# Interface swaps in a minibinder against an FHA domain-containing protein

The binder covered a surface of strands and loops on an FHA domain-containing protein from Actinomycetota. This surface combined a largely nonpolar patch with a border of charged and polar side chains.

Target sequence: MSDDDDNDEPTETLSLDAIANANNVTTSAGFVVTDGPIAGSKYILQQGKSSLGRHPESSIFFDDITVSRRHAEVTLSDGTARVSDVGSLNGTYLNRRQIDESEQMVPGDVLQIGKFKLVYFQESN

Starting binder, 69 residues: PSPAELEEIRKAAEEIYRLSGGDEDLFTAMFVLFLMDLEKNPGASAAEVIARFRESIERQLERLRRQQQ

The predicted pose of the binder on its target:
């Protein structure tokens, strides 16, 4: 195992890693803040749950009194993002409609948390 | 960006504004998405990118109108 630069590529390069890479359309999903002092800020969602709030340990942190400490939660699973309010004082709004239960977001949806408006995006690559 | 690229971006903004039908939140959301797509595709012109977005903008506008019912 002294040299990996020989001209015989092992068939194992088509292993689970190769299959994952061949099927991997890298999709980033997230939010862009569209107004206010942090307009242009971009947040990339991780797979699974992301919290939004004023609590310092929130996945997406807003240092503003209009945002509850635990305000909303986004779950990203298999390219589908759902948002829910988790007991906020001011409500969570999707396209100007207050949401109560989990709702799916599509690219171009506008999420409002306190005074902040966020555009949901998805991009391949 | 070059002056020609800026002019193409300006024309795209005008078209997205028109397609958005006066809904400023929709305009802002779609223009943000347009700029992100343009950034990801540095060889594409603004016109090519807006052509891909037209149906998406129209569907989103219709969807939002139904939500206001």

The binder's second helix lay across target Pro107, Gly108, Val119 and Phe121, while its third helix met target Asn95, Val106 and Asp109. All structures and binding effects described here were computed, not measured. Each step applied swaps to the current lead, initially the starting binder, and was judged against it.

## Ala29 to Thr, Met30 to His, Lys40 to Gln

Following these second-helix swaps, the binder was predicted to bind far more weakly. Ala29 had rested against target Gly108 and Val119, Met30 had touched that glycine, and Lys40 had hydrogen-bonded to the backbone of target Ser124. The variant could not be placed reliably, perhaps because branched threonine crowded a spot suited to alanine.

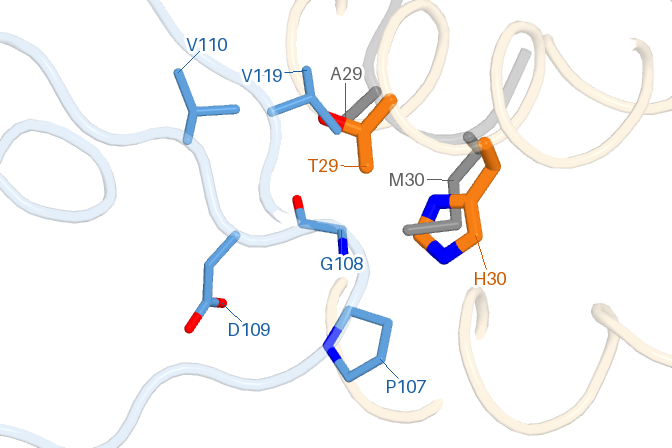
Ala29 to Thr and Met30 to His, overlaid on the earlier pose near target Gly108 and Val119, with old side chains gray, new ones orange and target residues blue. The close-ups each come from a single predicted structure, whose polar contacts are dashed; the text follows the consensus of the predictions, so the two can differ.

## Gln60 to Leu, Leu64 to Ile

With these swaps in the third helix, modelled binding weakened sharply. Gln60 had hydrogen-bonded to target Asp109, and Leu64 had leaned on target Asn95. No dependable pose emerged, possibly because a leucine side chain cannot supply that hydrogen bond.

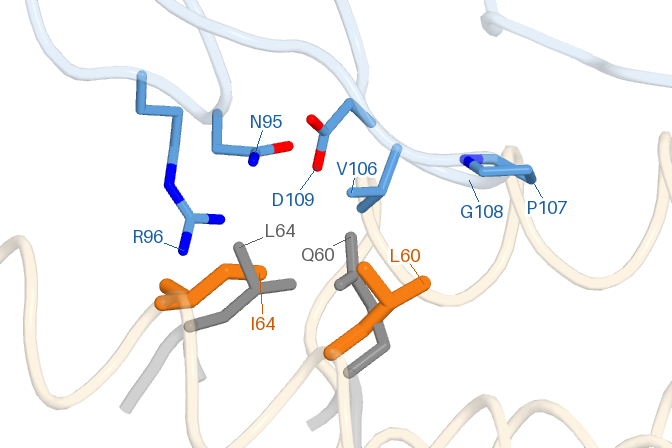
Gln60 to Leu and Leu64 to Ile, with target Asn95 and Asp109.

## Leu33 to Phe, Gln68 to Leu

The predicted effect of this pair was strongly unfavorable. Leu33 had nestled among target Pro107, Gly108, Val119 and Phe121, whereas Gln68 had no consistent partner. The variant's placement was uncertain, suggesting that a rigid ring might not fit the leucine's space.

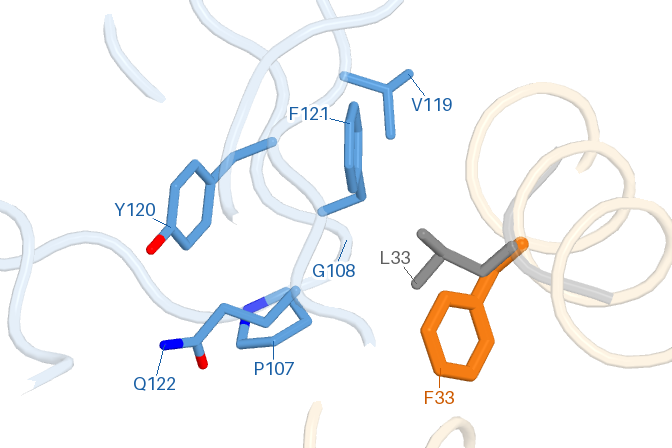
Leu33 to Phe, overlaid on the earlier pose near target Pro107, Val119 and Phe121.

## Asp23 to Gln, Asp25 to Tyr

These swaps were expected to impair binding severely. Asp23, in a binder loop, had formed a salt bridge with target Arg96, and Asp25 had paired with target Arg96 and Lys117. Removing both negative charges plausibly explained why no reliable pose remained.

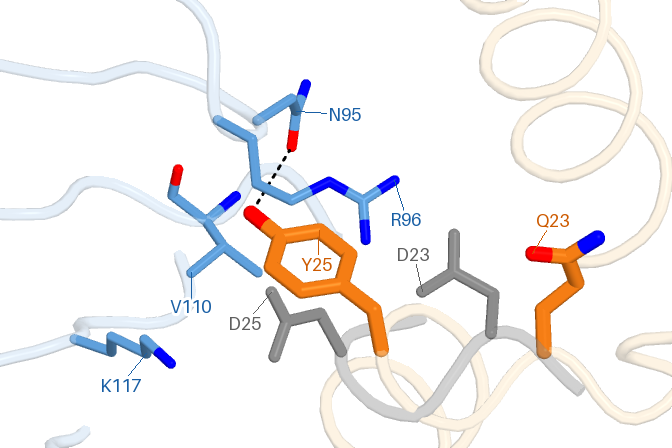
Asp23 to Gln and Asp25 to Tyr, with target Arg96 and Lys117.

## Lys40 to Glu, Arg63 to Lys, Gln67 to Met

This variant bound far worse in the prediction, and in a different pose. Position 40 left target Glu123 and Ser124 for Arg96 and Lys117, position 63 traded target Val106 and Asp109 for Asp85, and Met67 met target Gly87. The charge reversal at 40 may have encouraged the move toward the basic patch.

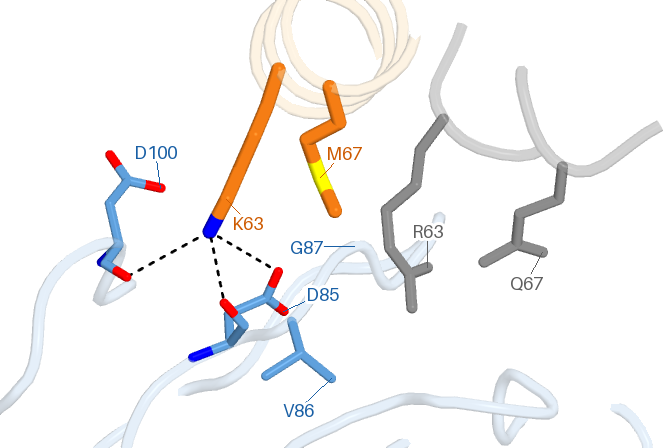
Arg63 to Lys and Gln67 to Met near target Asp85 and Gly87, with the old binder overlaid on the new pose.

## Phe31 to Tyr, Lys40 to Ser, Gln60 to Lys

After these swaps, computed binding was much weaker. Lys60 made a salt bridge with target Asp109 and a hydrogen bond with target Asn95, while position 31 stayed out of steady contact. The short Ser40 lost the bond to target Ser124, which may have outweighed the new pairings.

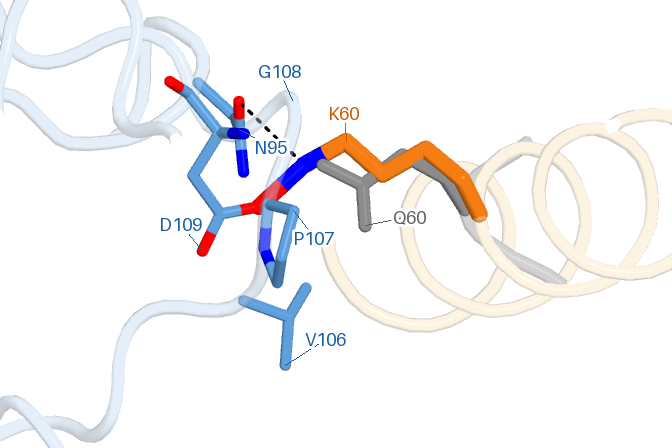
Gln60 to Lys near target Asn95 and Asp109, with the old binder overlaid on the new pose.

## Met30 to Gln, Gln68 to Asn

When this pair was introduced, predicted binding improved, and the variant became the current lead. Gln30 only grazed target Gly108, against which methionine had packed, and position 68 still lacked a stable partner. The contacts did not explain the gain.

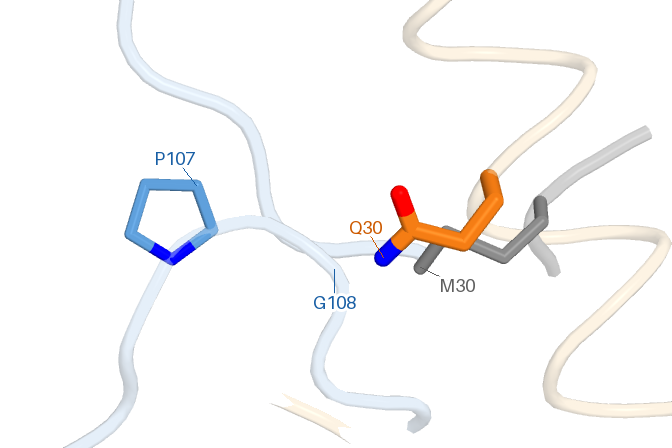
Met30 to Gln, with target Pro107 and Gly108.

## Leu35 to Trp, Gln60 to Phe, Leu64 to Ser

The computed effect of this step was highly unfavorable. Phe60 lay against target Asn95 and Gly108 but gave up the hydrogen bond to target Asp109. Ser64 lost touch with target Asn95, and position 35 remained unengaged. The ring's new packing apparently did not repay these losses.

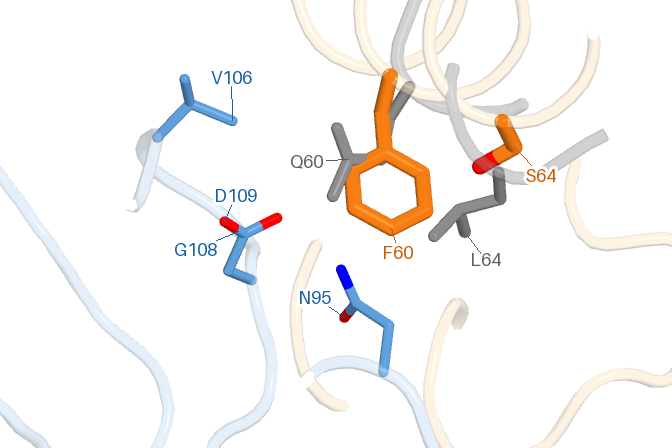
Gln60 to Phe and Leu64 to Ser, with target Asn95, Gly108 and Asp109.

## Asp23 to Leu, Leu33 to Glu

Together these swaps were predicted to impair binding greatly, and the pose became uncertain. The first removed a salt bridge to target Arg96. The second put a charge where leucine had met target Pro107, Gly108 and Phe121, probably a poor setting for a carboxylate that needs water or polar partners.

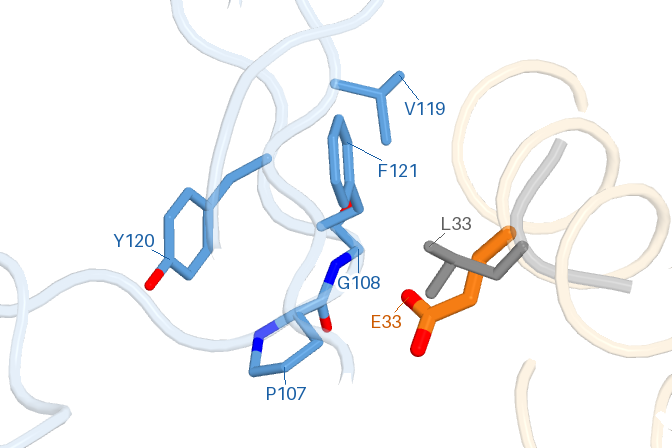
Leu33 to Glu, with target Pro107, Gly108 and Phe121.

## Glu39 to Ala, Glu58 to Lys

This variant was predicted to bind better and became the current lead. Neither helical position contacted the target steadily before or after, so direct contacts offered no explanation. Making the binder less negative may have eased repulsion from a target that is acidic overall.

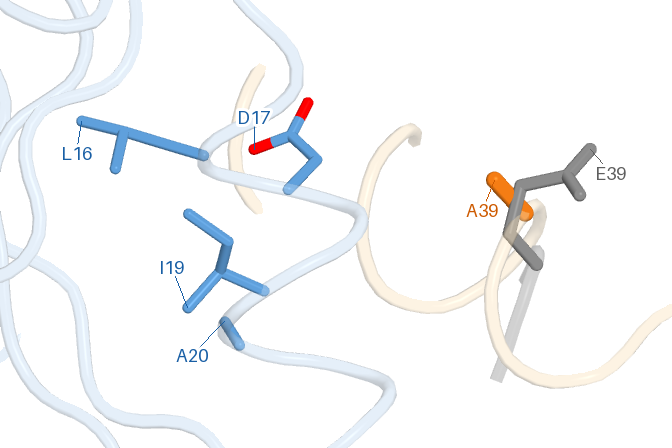
Glu39 to Ala, with target Leu16, Asp17, Ile19 and Ala20.

## Ala29 to Leu, Leu64 to Ala

Following these swaps, modelled binding was far weaker, with no trustworthy placement. Leucine may have overfilled the space beside target Gly108 and Val119, while alanine at 64 offered less surface to target Asn95.

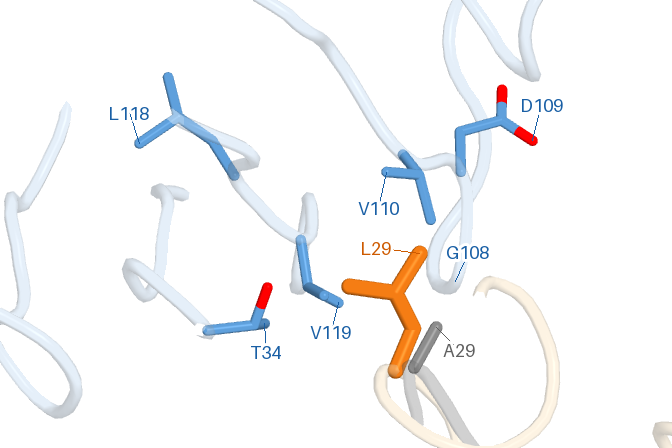
Ala29 to Leu, overlaid on the earlier pose near target Gly108 and Val119.

## Phe27 to Ala, Gln60 to His, Leu64 to Val

With these swaps introduced, computed binding improved, and all three were carried forward. His60 kept the hydrogen bond to target Asp109 and added packing against target Gly108, a combination suited to a polar ring. Val64 still touched target Asn95, and position 27 remained without a partner. Elsewhere, binder Asn68 gained hydrogen bonds to target Arg97 and the Asn95 backbone. No single swap could be credited.

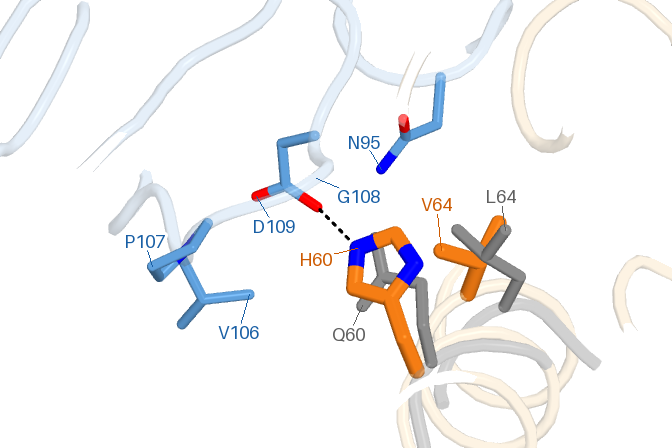
Gln60 to His and Leu64 to Val, with target Asn95, Gly108 and Asp109.

## Asp25 to Tyr, Met36 to Phe, Asn68 to Trp

The modelled effect of these aromatic swaps was strongly unfavorable. Tyr25 spread across target Asn95, Arg96, Val110 and Lys117, and Phe36 reached target Lys42. However, the salt bridges from 25 disappeared, as did the hydrogen bonds from 68 to target Arg97 and from binder Lys40 to target Ser124. Broader packing seemed a poor substitute for those polar links.

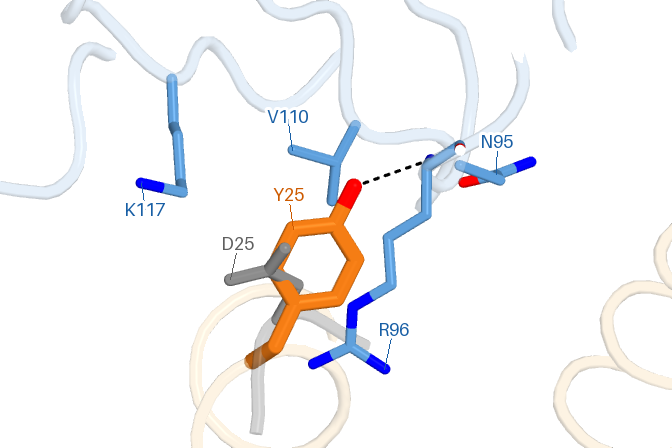
Asp25 to Tyr, with target Arg96, Val110 and Lys117.

## Gln30 to Phe, Val32 to Leu

This pair was expected to weaken binding greatly. Phe30 settled against target Gly108, and binder position 32 shifted from target Val32 to Thr34. Extra bulk may have disturbed the second helix's seating, although these modest contact changes left the size of the loss unexplained.

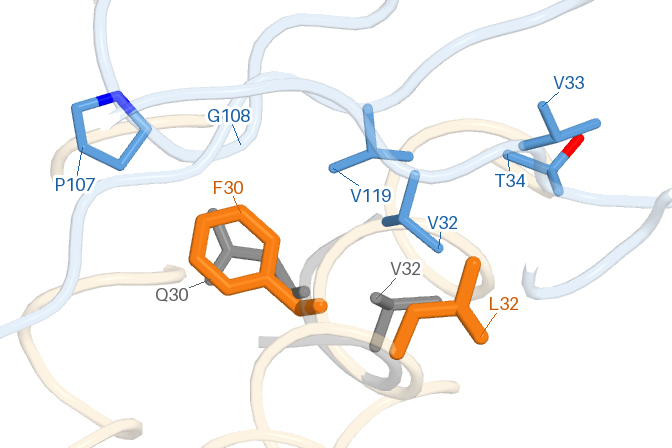
Binder Gln30 to Phe and Val32 to Leu, with target Val32, Thr34 and Gly108.

## Met36 to His, Lys40 to Asn

This variant was modelled as binding much worse. His36 touched target Lys42 as well as Phe121, and Asn40 hydrogen-bonded to target Glu123 instead of Ser124. Binder His60 moved its hydrogen bond from target Asp109 to the Gly108 backbone, while binder Ala29 and Leu33 lost some packing, suggesting a disturbance across both helices.

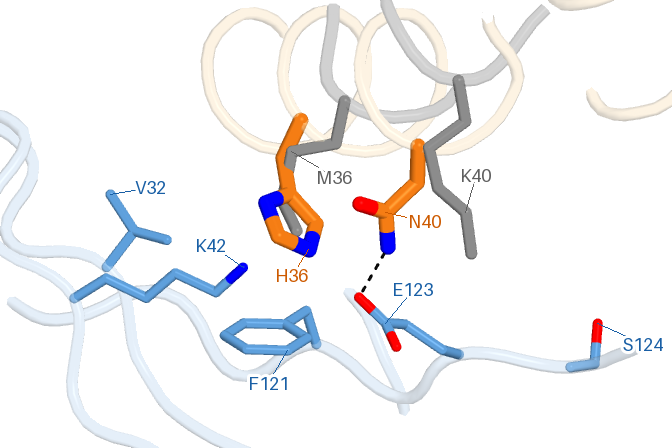
Met36 to His and Lys40 to Asn, with target Lys42, Phe121, Glu123 and Ser124.

## Arg63 to Phe, Gln67 to Ser

After these third-helix swaps, predicted binding fell steeply. Phe63 met target Val106 just as arginine had, and Ser67 made a backbone hydrogen bond to target Arg97, which glutamine had only brushed. These contacts did not account for the decline.

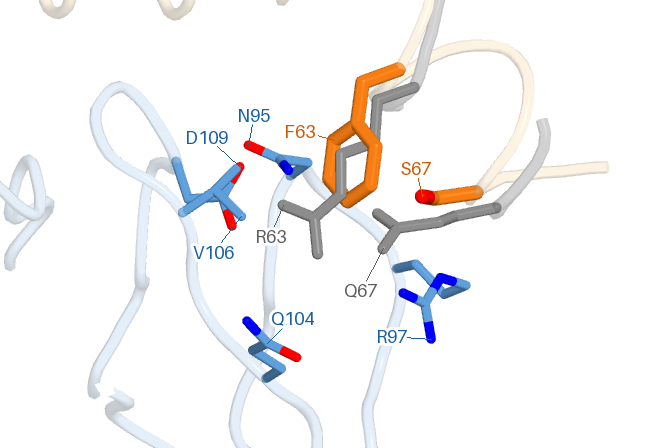
Arg63 to Phe and Gln67 to Ser, with target Arg97 and Val106.

## Asp25 to Tyr, Met36 to Tyr

When both tyrosines were introduced, computed binding weakened sharply. Tyr25 again exchanged salt bridges with target Arg96 and Lys117 for wider packing, and Tyr36 reached target Val32 and Lys42 besides Phe121. Binder Thr28, Ala29 and Leu33 lost contact with target Thr34, Gly108 and Pro107, respectively. Lost charge and added bulk may both have contributed.

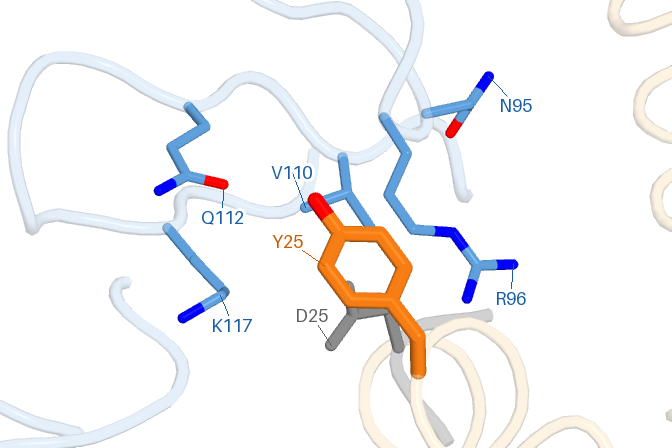
Asp25 to Tyr, with target Asn95, Arg96, Val110 and Lys117.

## The final design and what the target favored

The best design arose from the Phe27 to Ala, Gln60 to His and Leu64 to Val step, and also carried Gln30, Ala39, Lys58 and Asn68. It was predicted to bind far better than the starting binder, with a confidently modelled interface.

Final sequence: PSPAELEEIRKAAEEIYRLSGGDEDLATAQFVLFLMDLAKNPGASAAEVIARFRESIKRHLERVRRQNQ

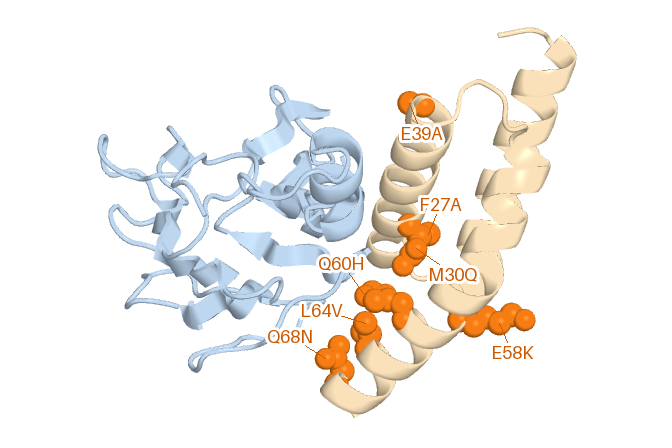
The final complex, with the target pale blue, the binder pale orange and side chains that differ from the start as orange spheres.

Because swaps always came in groups, the preferences at single positions remained inferences. Along the second helix, the predictions favored Thr28 beside a nonpolar face of small Ala29, compact Val32, aliphatic Leu33 and flexible Met36. Charges flanked that face: acidic Asp23 and Asp25 toward the target's Arg96 and Lys117 patch, and a long Lys40 reaching the backbone of target Ser124.

On the third helix, they favored a polar ring, His60, facing target Asp109, along with Arg63 against target Val106, a modest Val64 against target Asn95, and hydrogen-bonding Asn68 beside target Arg97. Less negative charge away from the interface also appeared helpful. The predictions argued against removing the two aspartates, shortening Lys40 or reversing its charge, placing a nonpolar residue at 60, and adding bulk or charge to the nonpolar face.